# Minibinder design against a Mesorhizobium FMN reductase

The target is an FMN reductase from an unclassified Mesorhizobium.

Target sequence: MPISGRSSGLIEPVLGESCAVGRAPNALVPPEFRRRSFLAELLRQNIVVLSGNTHRPSKSRTLAHHLGEALRERLSVTVNFLDLVDAGRGLGAAFTRQELTPEALSVLGAVEQADALIVTTPVYNGSYAGLFKHLFDLIDPLALVDRPVLIGATGGGQRHALVVEHQLRHLFGFYSALTVPSAVYGSDSDFSDGKLTDPQVLARAGQAVDQFATLVSARQPKRQQVSLASA

Starting minibinder: MSNEEILELLEDIKLIVKQLKGESASFIKRFQNRVVKMSKQLFPEEDMKKLLKKLKKNAKKNPDAYAVSLQFVEDLMEVARKKIAAERQ

Backbone model:
């Protein structure tokens, strides 16, 4: 049912740049359309895109943003882009959740509250980033049960791709997350001018995002048909 | 939005909340947060202060996130019903 919430605002002239359901002023729409718009927004899923970079620019952040924008092309969702720069140094300084700065706690909270996650990490010394793991050490492990997760990584070359993918799958498997079967890896040569450009990686990213979108759609609460009929 | 329209919307939301029975507390609370945000757009601030105070009290008292969330929607509906009754005097 939530899939029918794909927005196509048809009320002229208030639908210029935005054709999304719920963007029209309330005064110009029939009552049942206003109710559907509120329900569609209520059911709109919030996706967190987290990249494990500690500085910008970063290929891991670029990959994460590509995946998040590709998802936005497929589903009417809210996407929140975060990285470890947003979390700040307070993430690394904390041994416990209670020691987190407000900035770091905000990033953890966003991850815990998300309906689904896209995560990427740079490869540091043969594995995913230590601060990336540290963030997940402080996450409530019950928060990610049945949560769709798309994983990706970036590194200098292809040699770490399989090892880092395996490590990430183990991590999200611990959480009982619904990790997408296709992971995405980008090496340095797959990027140009701050963008993902390699055709094979782009095709892989598309495949992964399609799988992710399917899981996200399947997890959306349904509209109740009895109430719609009584309207 | 009229109070009658708000009540109809809340009936739809109540049925959606009922679908969450058996889901994790984390999942139910995420949906509840969205209902809270939406409700702030539909009700005056004074009504929302009372409703949120009761929600917070109920959440501390009752560990069943499903029951707490369902009661919140029912409380919203009762406020709408009282406003409809007041308009018909």
């Amino acid at each position: 049912m939530p899939i029918s919430g794909r927005s196509s605002g048809l009320i002229e002239p208030v639908l210029g740049e935005s054709c999304a359901v719920g963007r029209a002023p309330n005064a110009l729409v029939p009552p049942e359309f206003r109710r559907r718009s509120f329900l569609a927004e209520l059911l709109r899923q919030n996706i967190v895109v987290l990249s494990g970079n500690t500085h910008r620019p970063s290929k891991s952040r670029t990959l994460a943003h590509h995946l998040g924008e590709a998802l936005r092309e497929r589903l009417s969702v809210t996407v929140n882009f975060l990285d470890l720069v947003d979390a700040g140094r307070g993430l690394g300084a904390a041994f416990t959740r209670q020691e987190l700065t407000p900035e770091a706690l905000s990033v953890l909270g966003a991850v815990e509250q998300a309906d689904a996650l896209i995560v990427t990490t740079p490869v540091y010394n043969g594995s995913y980033a230590g601060l990336f793991k540290h963030l997940f050490d402080l996450i409530d492990p019950l928060a990610l049960v049945d949560r769709p997760v798309l994983i990706g990584a970036t590194g200098g070359g292809q040699r770490h791709a399989l090892v880092v993918e395996h490590q990430l799958r183990h991590l999200f498997g611990f959480y009982s997350a619904l990790t997408v079967p296709s992971a995405v890896y980008g090496s340095d040569s797959d990027f140009s001018d701050g963008k993902l450009t390699d055709p094979q990686v782009l095709a892989r990213a598309g495949q992964a995002v399609d799988q992710f979108a399917t899981l996200v759609s399947a997890r959306q609460p349904k509209r109740q048909q009895v109430s719609l009929a009584s309207a | 939005m009229s109070n009658e329209e708000i009540l109809e919307l809340l009936e739809d939301i109540k049925l959606i909340v009922k679908q969450l029975k058996g889901e994790s507390a984390s999942f139910i609370k995420r949906f509840q947060n969205r209902v809270v945000k939406m409700s702030k757009q539909l009700f005056p601030e004074e009504d929302m202060k009372k409703l949120l105070k009761k929600l917070k009290k109920n959440a501390k008292k009752n560990p069943d996130a499903y029951a707490v969330s369902l009661q919140f929607v029912e409380d919203l509906m009762e406020v709408a019903r009282k406003k409809i009754a007041a308009e018909r005097q």

All structures here, and every judgement of whether a change strengthens, weakens or preserves binding, come from computation rather than measurement.

## Leu15→Met

For binding to the target, Leu15→Met is predicted to be inconsequential. Leu15, in the binder's first helix, only grazes target Val226, and methionine finds no lasting partner. Binder Phe27 slips off target Pro221 without apparent cost. Position 15 seems too peripheral for this hydrophobic swap to matter, and the starting sequence remains the working design.

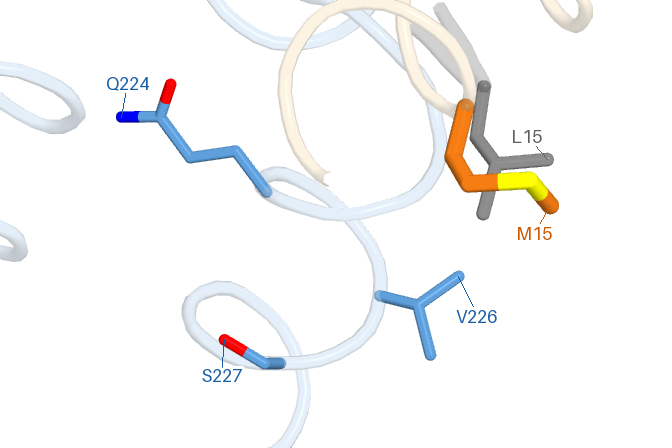
Leu15→Met near target Gln224, Val226 and Ser227, with the old side chain in gray, the new one in orange and target residues in blue. The close-ups each come from a single predicted structure, whose polar contacts are dashed; the discussion ignores those that don't recur across predictions.

## Ile16→Ala

Introduced into the binder, Ile16→Ala gives a predicted affinity that is severely compromised. Ile16, in the first helix, rests against target Leu43, whereas alanine hardly reaches Leu43 or Pro221. In the second helix, binder Val35 picks up target Leu42, but binder Arg34 loses its packing there and Phe27 leaves target Pro221. The small methyl group probably leaves a hydrophobic space unfilled, so Ile16 stays.

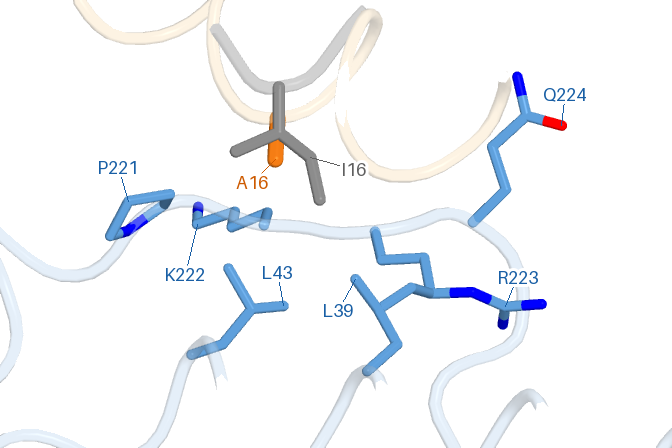
Ile16→Ala among target Leu39, Leu43 and Pro221 through Gln224.

## Leu9→Tyr

Per the calculation, Leu9→Tyr appears to compromise binding. Leu9, also in the first helix, sits against Arg35, Phe38 and Leu39 of a target helix. Tyrosine keeps Arg35 and Phe38, trades Leu39 for Arg34 and hydrogen-bonds to the Arg35 backbone. However, the binder shifts on the target, and its Glu5 no longer lies against target Pro31. The ring may be too bulky to fit without that movement, and the change is dropped.

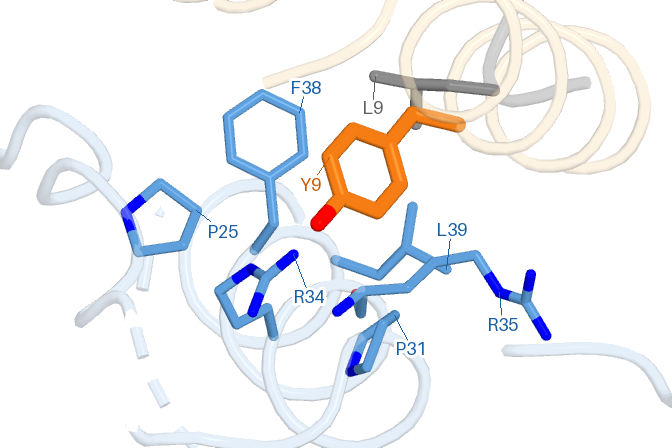
Leu9→Tyr beside target Pro31, Arg34, Arg35, Phe38 and Leu39.

## Met38→Lys

According to the prediction, the Met38→Lys variant binds the target better than the working design. Met38, in the binder's second helix, leans on target Phe38. Lysine preserves that contact, reaches target Leu42 and forms a salt bridge with target Glu41, while binder Met1 settles against target Arg34. Lysine likely suits this spot because its hydrocarbon stem can cover hydrophobic residues while its charged tip meets the acid beside them. Lys38 joins the working design.

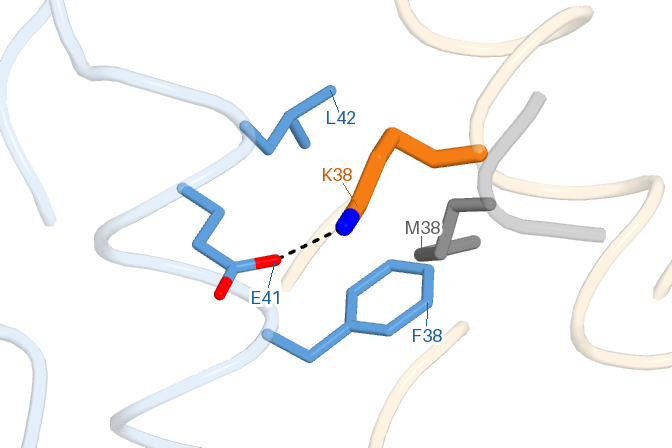
Met38→Lys with target Phe38, Glu41 and Leu42.

## Leu9→Phe

For modelled binding, Leu9→Phe is very harmful. Phenylalanine touches the same target residues as leucine: Arg35, Phe38 and Leu39. Elsewhere, binder Met1 loses target Arg34, and binder Arg30 comes close to the like-charged target Arg219. These contacts do not readily explain so large a drop. Since tyrosine also fares poorly, the site may fit a branched aliphatic side chain better than a flat ring. Leu9 is retained.

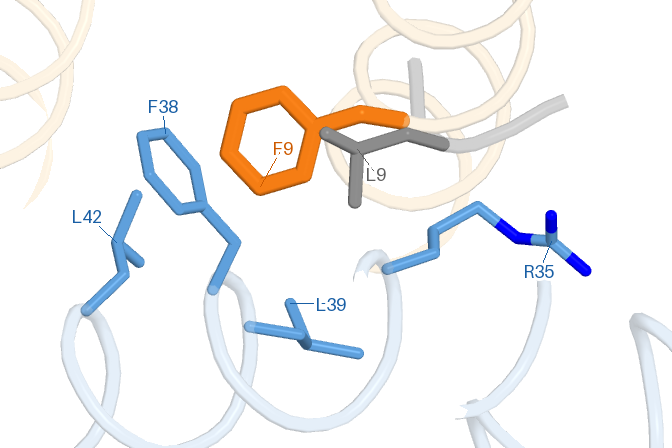
Leu9→Phe against target Arg35, Phe38, Leu39 and Leu42.

## Glu23→Arg

With Glu23→Arg, the binder's computed affinity is improved. Position 23 lies in the loop between the first two helices. Its glutamate pairs with target Arg219 in the starting model but makes only glancing contact in the working design. Arginine forms a salt bridge with target Asp146 and a hydrogen bond to the Arg219 backbone. Binder Ser24 also gains target Val145, although binder Glu8 packs less against target Arg35.

The new polar contacts seem to outweigh the cost of bringing a positive charge near Arg219. Arg23 is carried forward alongside Lys38.

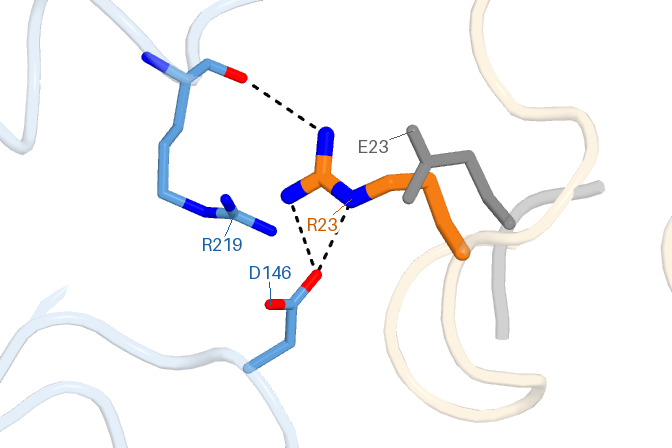
Glu23→Arg near target Asp146 and Arg219.

## Glu8→Asp

In the model, Glu8→Asp appears to be neutral. Glu8, in the first helix, forms a salt bridge with target Arg35, which the shorter aspartate scarcely reaches. The bridge evidently adds little, perhaps because water competes for both charges. The working design keeps Glu8.

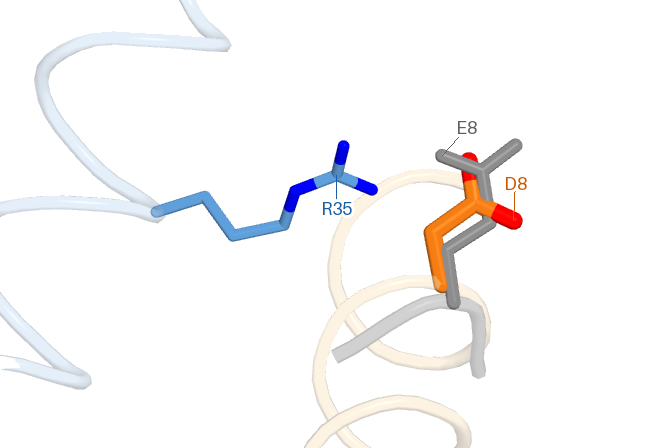
Glu8→Asp opposite target Arg35.

## Gln19→Met

The Gln19→Met variant is predicted to bind far worse than the working design. Gln19, late in the first helix, lies against target Pro221 and hydrogen-bonds to the backbone of Lys222, in the target's C-terminal stretch. Methionine cannot supply that bond and instead meets Gln225, Val226 and Ala229, farther along the target chain.

Neighboring contacts change too. Binder Leu15 gains target Ser230, Ile16 exchanges target Arg223 for Val226, and Leu20 and Ser24 lose target Pro221 and Val145, respectively. The glutamine amide plausibly holds this stretch in a favorable arrangement, so Gln19 stays.

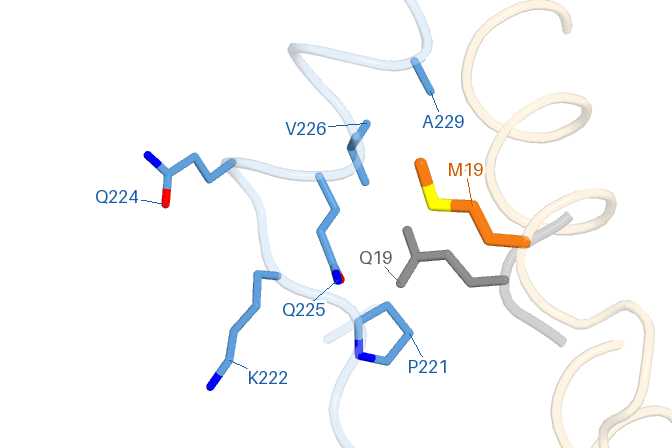
Gln19→Met with target Pro221, Lys222, Gln224, Gln225, Val226 and Ala229.

## Gln19→Leu

The effect of Gln19→Leu on predicted binding is strongly harmful. Leucine gives up target Pro221 and the Lys222 hydrogen bond, resting on Gln225 instead. Binder Leu15 and Ile16 again move to target Ser230 and Val226, while Ser24 loses target Val145 and Phe27 loses target Pro221. Differently shaped nonpolar side chains thus cause similar rearrangements, which points to the missing amide as the common cause. The change is discarded.

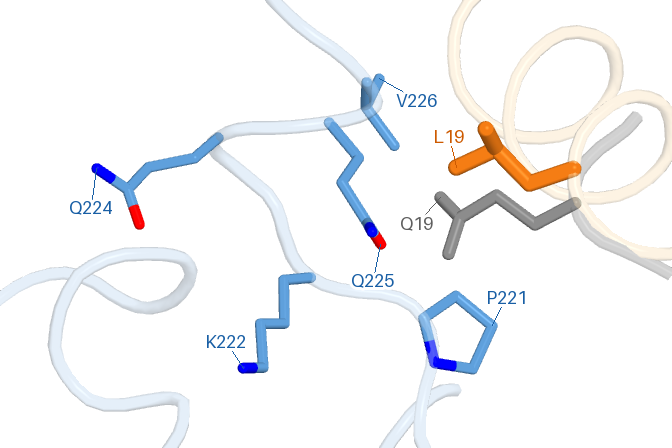
Gln19→Leu with target Pro221, Lys222, Gln224, Gln225 and Val226.

## Arg34→Asn

Placed in the binder, Arg34→Asn yields an expected affinity that is compromised. From the second helix, binder Arg34 lies along target Leu42, hydrogen-bonds to the backbone of target Leu42, Leu43 and Arg44, and forms a salt bridge with target Asp115. Asparagine merely brushes Leu42, and new hydrogen bonds from binder Ser26 to target Leu142 and Arg147 do not make up the difference. Arginine's reach and charge probably suit the exposed backbone carbonyls where this target helix ends. Arg34 is kept.

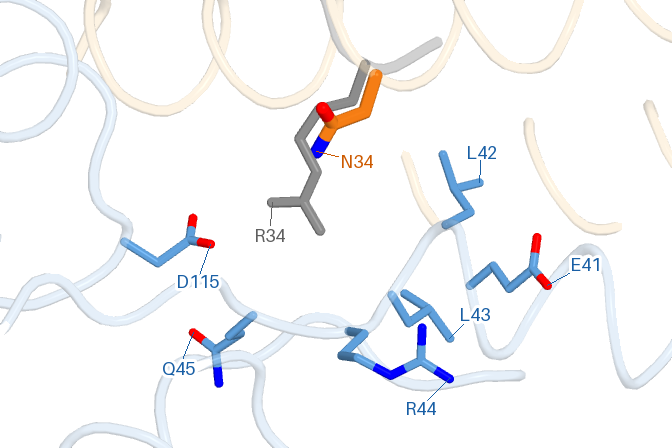
Arg34→Asn beside target Glu41 through Gln45 and Asp115.

## Glu11→Gln

By the calculation, Glu11→Gln appears to leave binding unchanged. Neither side chain at this first-helix position stays in touch with the target, which is presumably why removing the charge matters so little. Binder Ser26 gains a hydrogen bond to the backbone of target Leu142, with no evident benefit. The working design is unaltered.

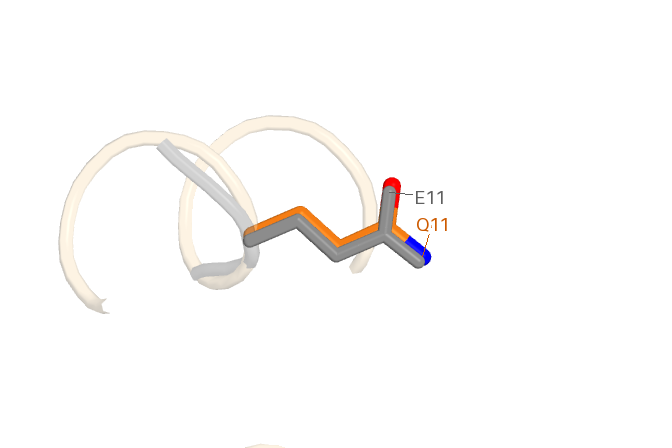
Glu11→Gln, with no target residue close enough to be drawn.

## Lys38→Met

According to the prediction, the Lys38→Met variant binds worse than the working design. Methionine covers target Phe38 and Leu42 as lysine does, but cannot form the salt bridge with target Glu41. Binder Met1 also loses target Arg34, while Glu8 and Ser26 gain contacts with target Arg35 and Leu142, respectively. Because the local packing survives, this reversal suggests that lysine's advantage comes from its charge. Lys38 remains.

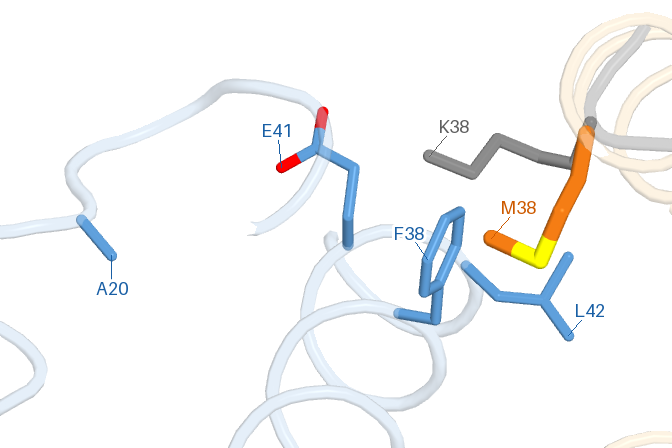
Lys38→Met with target Ala20, Phe38, Glu41 and Leu42.

## Arg23→Phe

For computed binding, Arg23→Phe is detrimental. Phenylalanine loses both the salt bridge with target Asp146 and the hydrogen bond to the backbone of target Arg219, which it only skims. Binder Ile16 gains target Pro221, but that is not enough. Glutamate and phenylalanine both trail arginine here, suggesting that this loop position benefits from a long, positive hydrogen-bond donor. Arg23 stays.

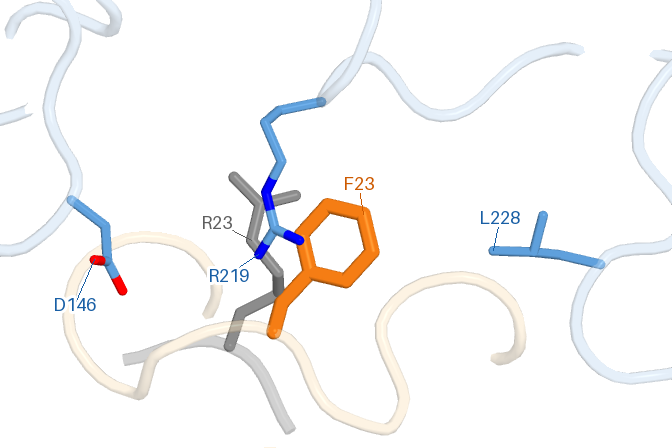
Arg23→Phe near target Asp146, Arg219 and Leu228.

## Phe31→Asp

Introducing Phe31→Asp gives a modelled affinity that is sharply reduced. Binder Phe31, in the second helix, covers target Leu42 and Leu43, while aspartate holds no stable contact. The effects spread: binder Glu8 loses its salt bridge with target Arg35, Leu20 leaves target Pro221, and Arg23 loses its hydrogen bond to target Arg219. Binder Phe27 and Arg30 both move toward Arg219. A short, charged side chain is probably a poor match for these leucines, and Phe31 is retained.

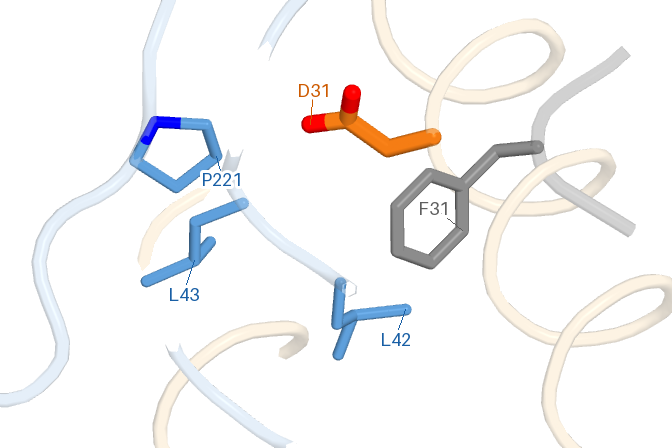
Phe31→Asp facing target Leu42, Leu43 and Pro221.

## Phe27→Glu

Per the model, Phe27→Glu appears to boost binding. Phe27, early in the second helix, rests on target Pro221, a contact that lapses in several other designs. Glutamate instead forms a salt bridge with target Arg219, although it also sits near the like-charged target Asp146. Pairing with Arg219 seems to be worth more than the ring's packing, and may offset the nearby positive charge of binder Arg23. Glu27 enters the working design.

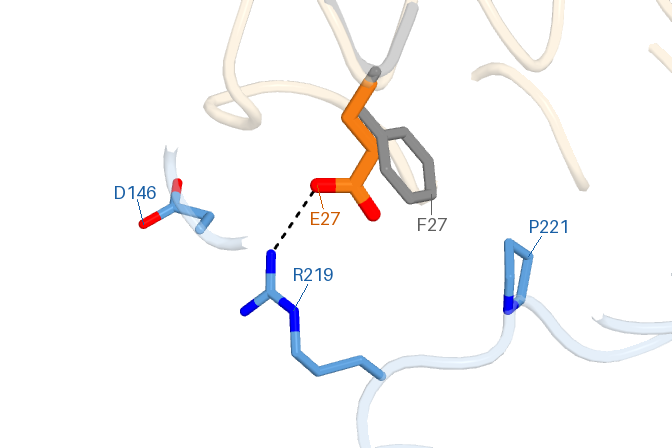
Phe27→Glu with target Asp146, Arg219 and Pro221.

## Final design

The best design overall carries Glu23→Arg + Phe27→Glu + Met38→Lys. It is predicted to bind far better than the starting sequence, and its interface is modelled with confidence. In this model, binder Arg23 keeps its hydrogen bond to the target Arg219 backbone but no longer shows the salt bridge with Asp146.

Final sequence: MSNEEILELLEDIKLIVKQLKGRSASEIKRFQNRVVKKSKQLFPEEDMKKLLKKLKKNAKKNPDAYAVSLQFVEDLMEVARKKIAAERQ

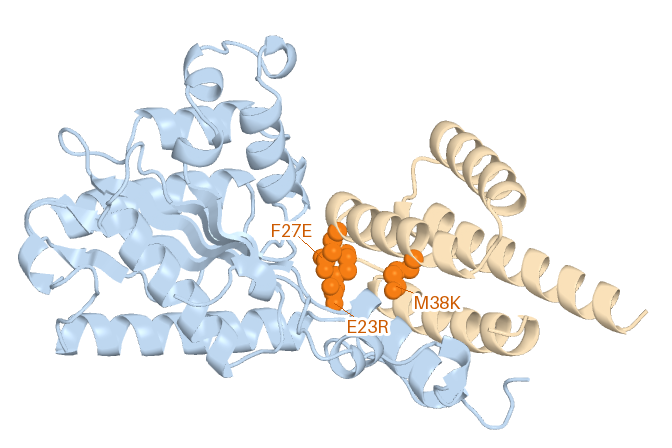
The whole final complex, with the target in pale blue, the binder in pale orange and side chains that differ from the start as orange spheres.

## What this target wants from a binder

The predictions favor a closely fitted hydrophobic center over target Phe38, Leu39, Leu42 and Leu43. On the binder, that means leucine at 9, a sizable nonpolar residue such as isoleucine at 16, and phenylalanine at 31. Aromatic rings at 9, alanine at 16 and aspartate at 31 are disfavored.

Around that center, the models favor polar side chains long enough to reach specific partners. Binder Gln19 bonds to the target Lys222 backbone, and binder Arg34 reaches target Asp115 and the backbone around Leu42. Binder Lys38 pairs with target Glu41, while binder Arg23 and Glu27 both engage target Arg219. Nonpolar replacements at 19, 23 and 38, a return to phenylalanine at 27 and shortening to asparagine at 34 are all expected to weaken binding. Binder positions 8, 11 and 15 tolerate the conservative changes tried, with no predicted gain.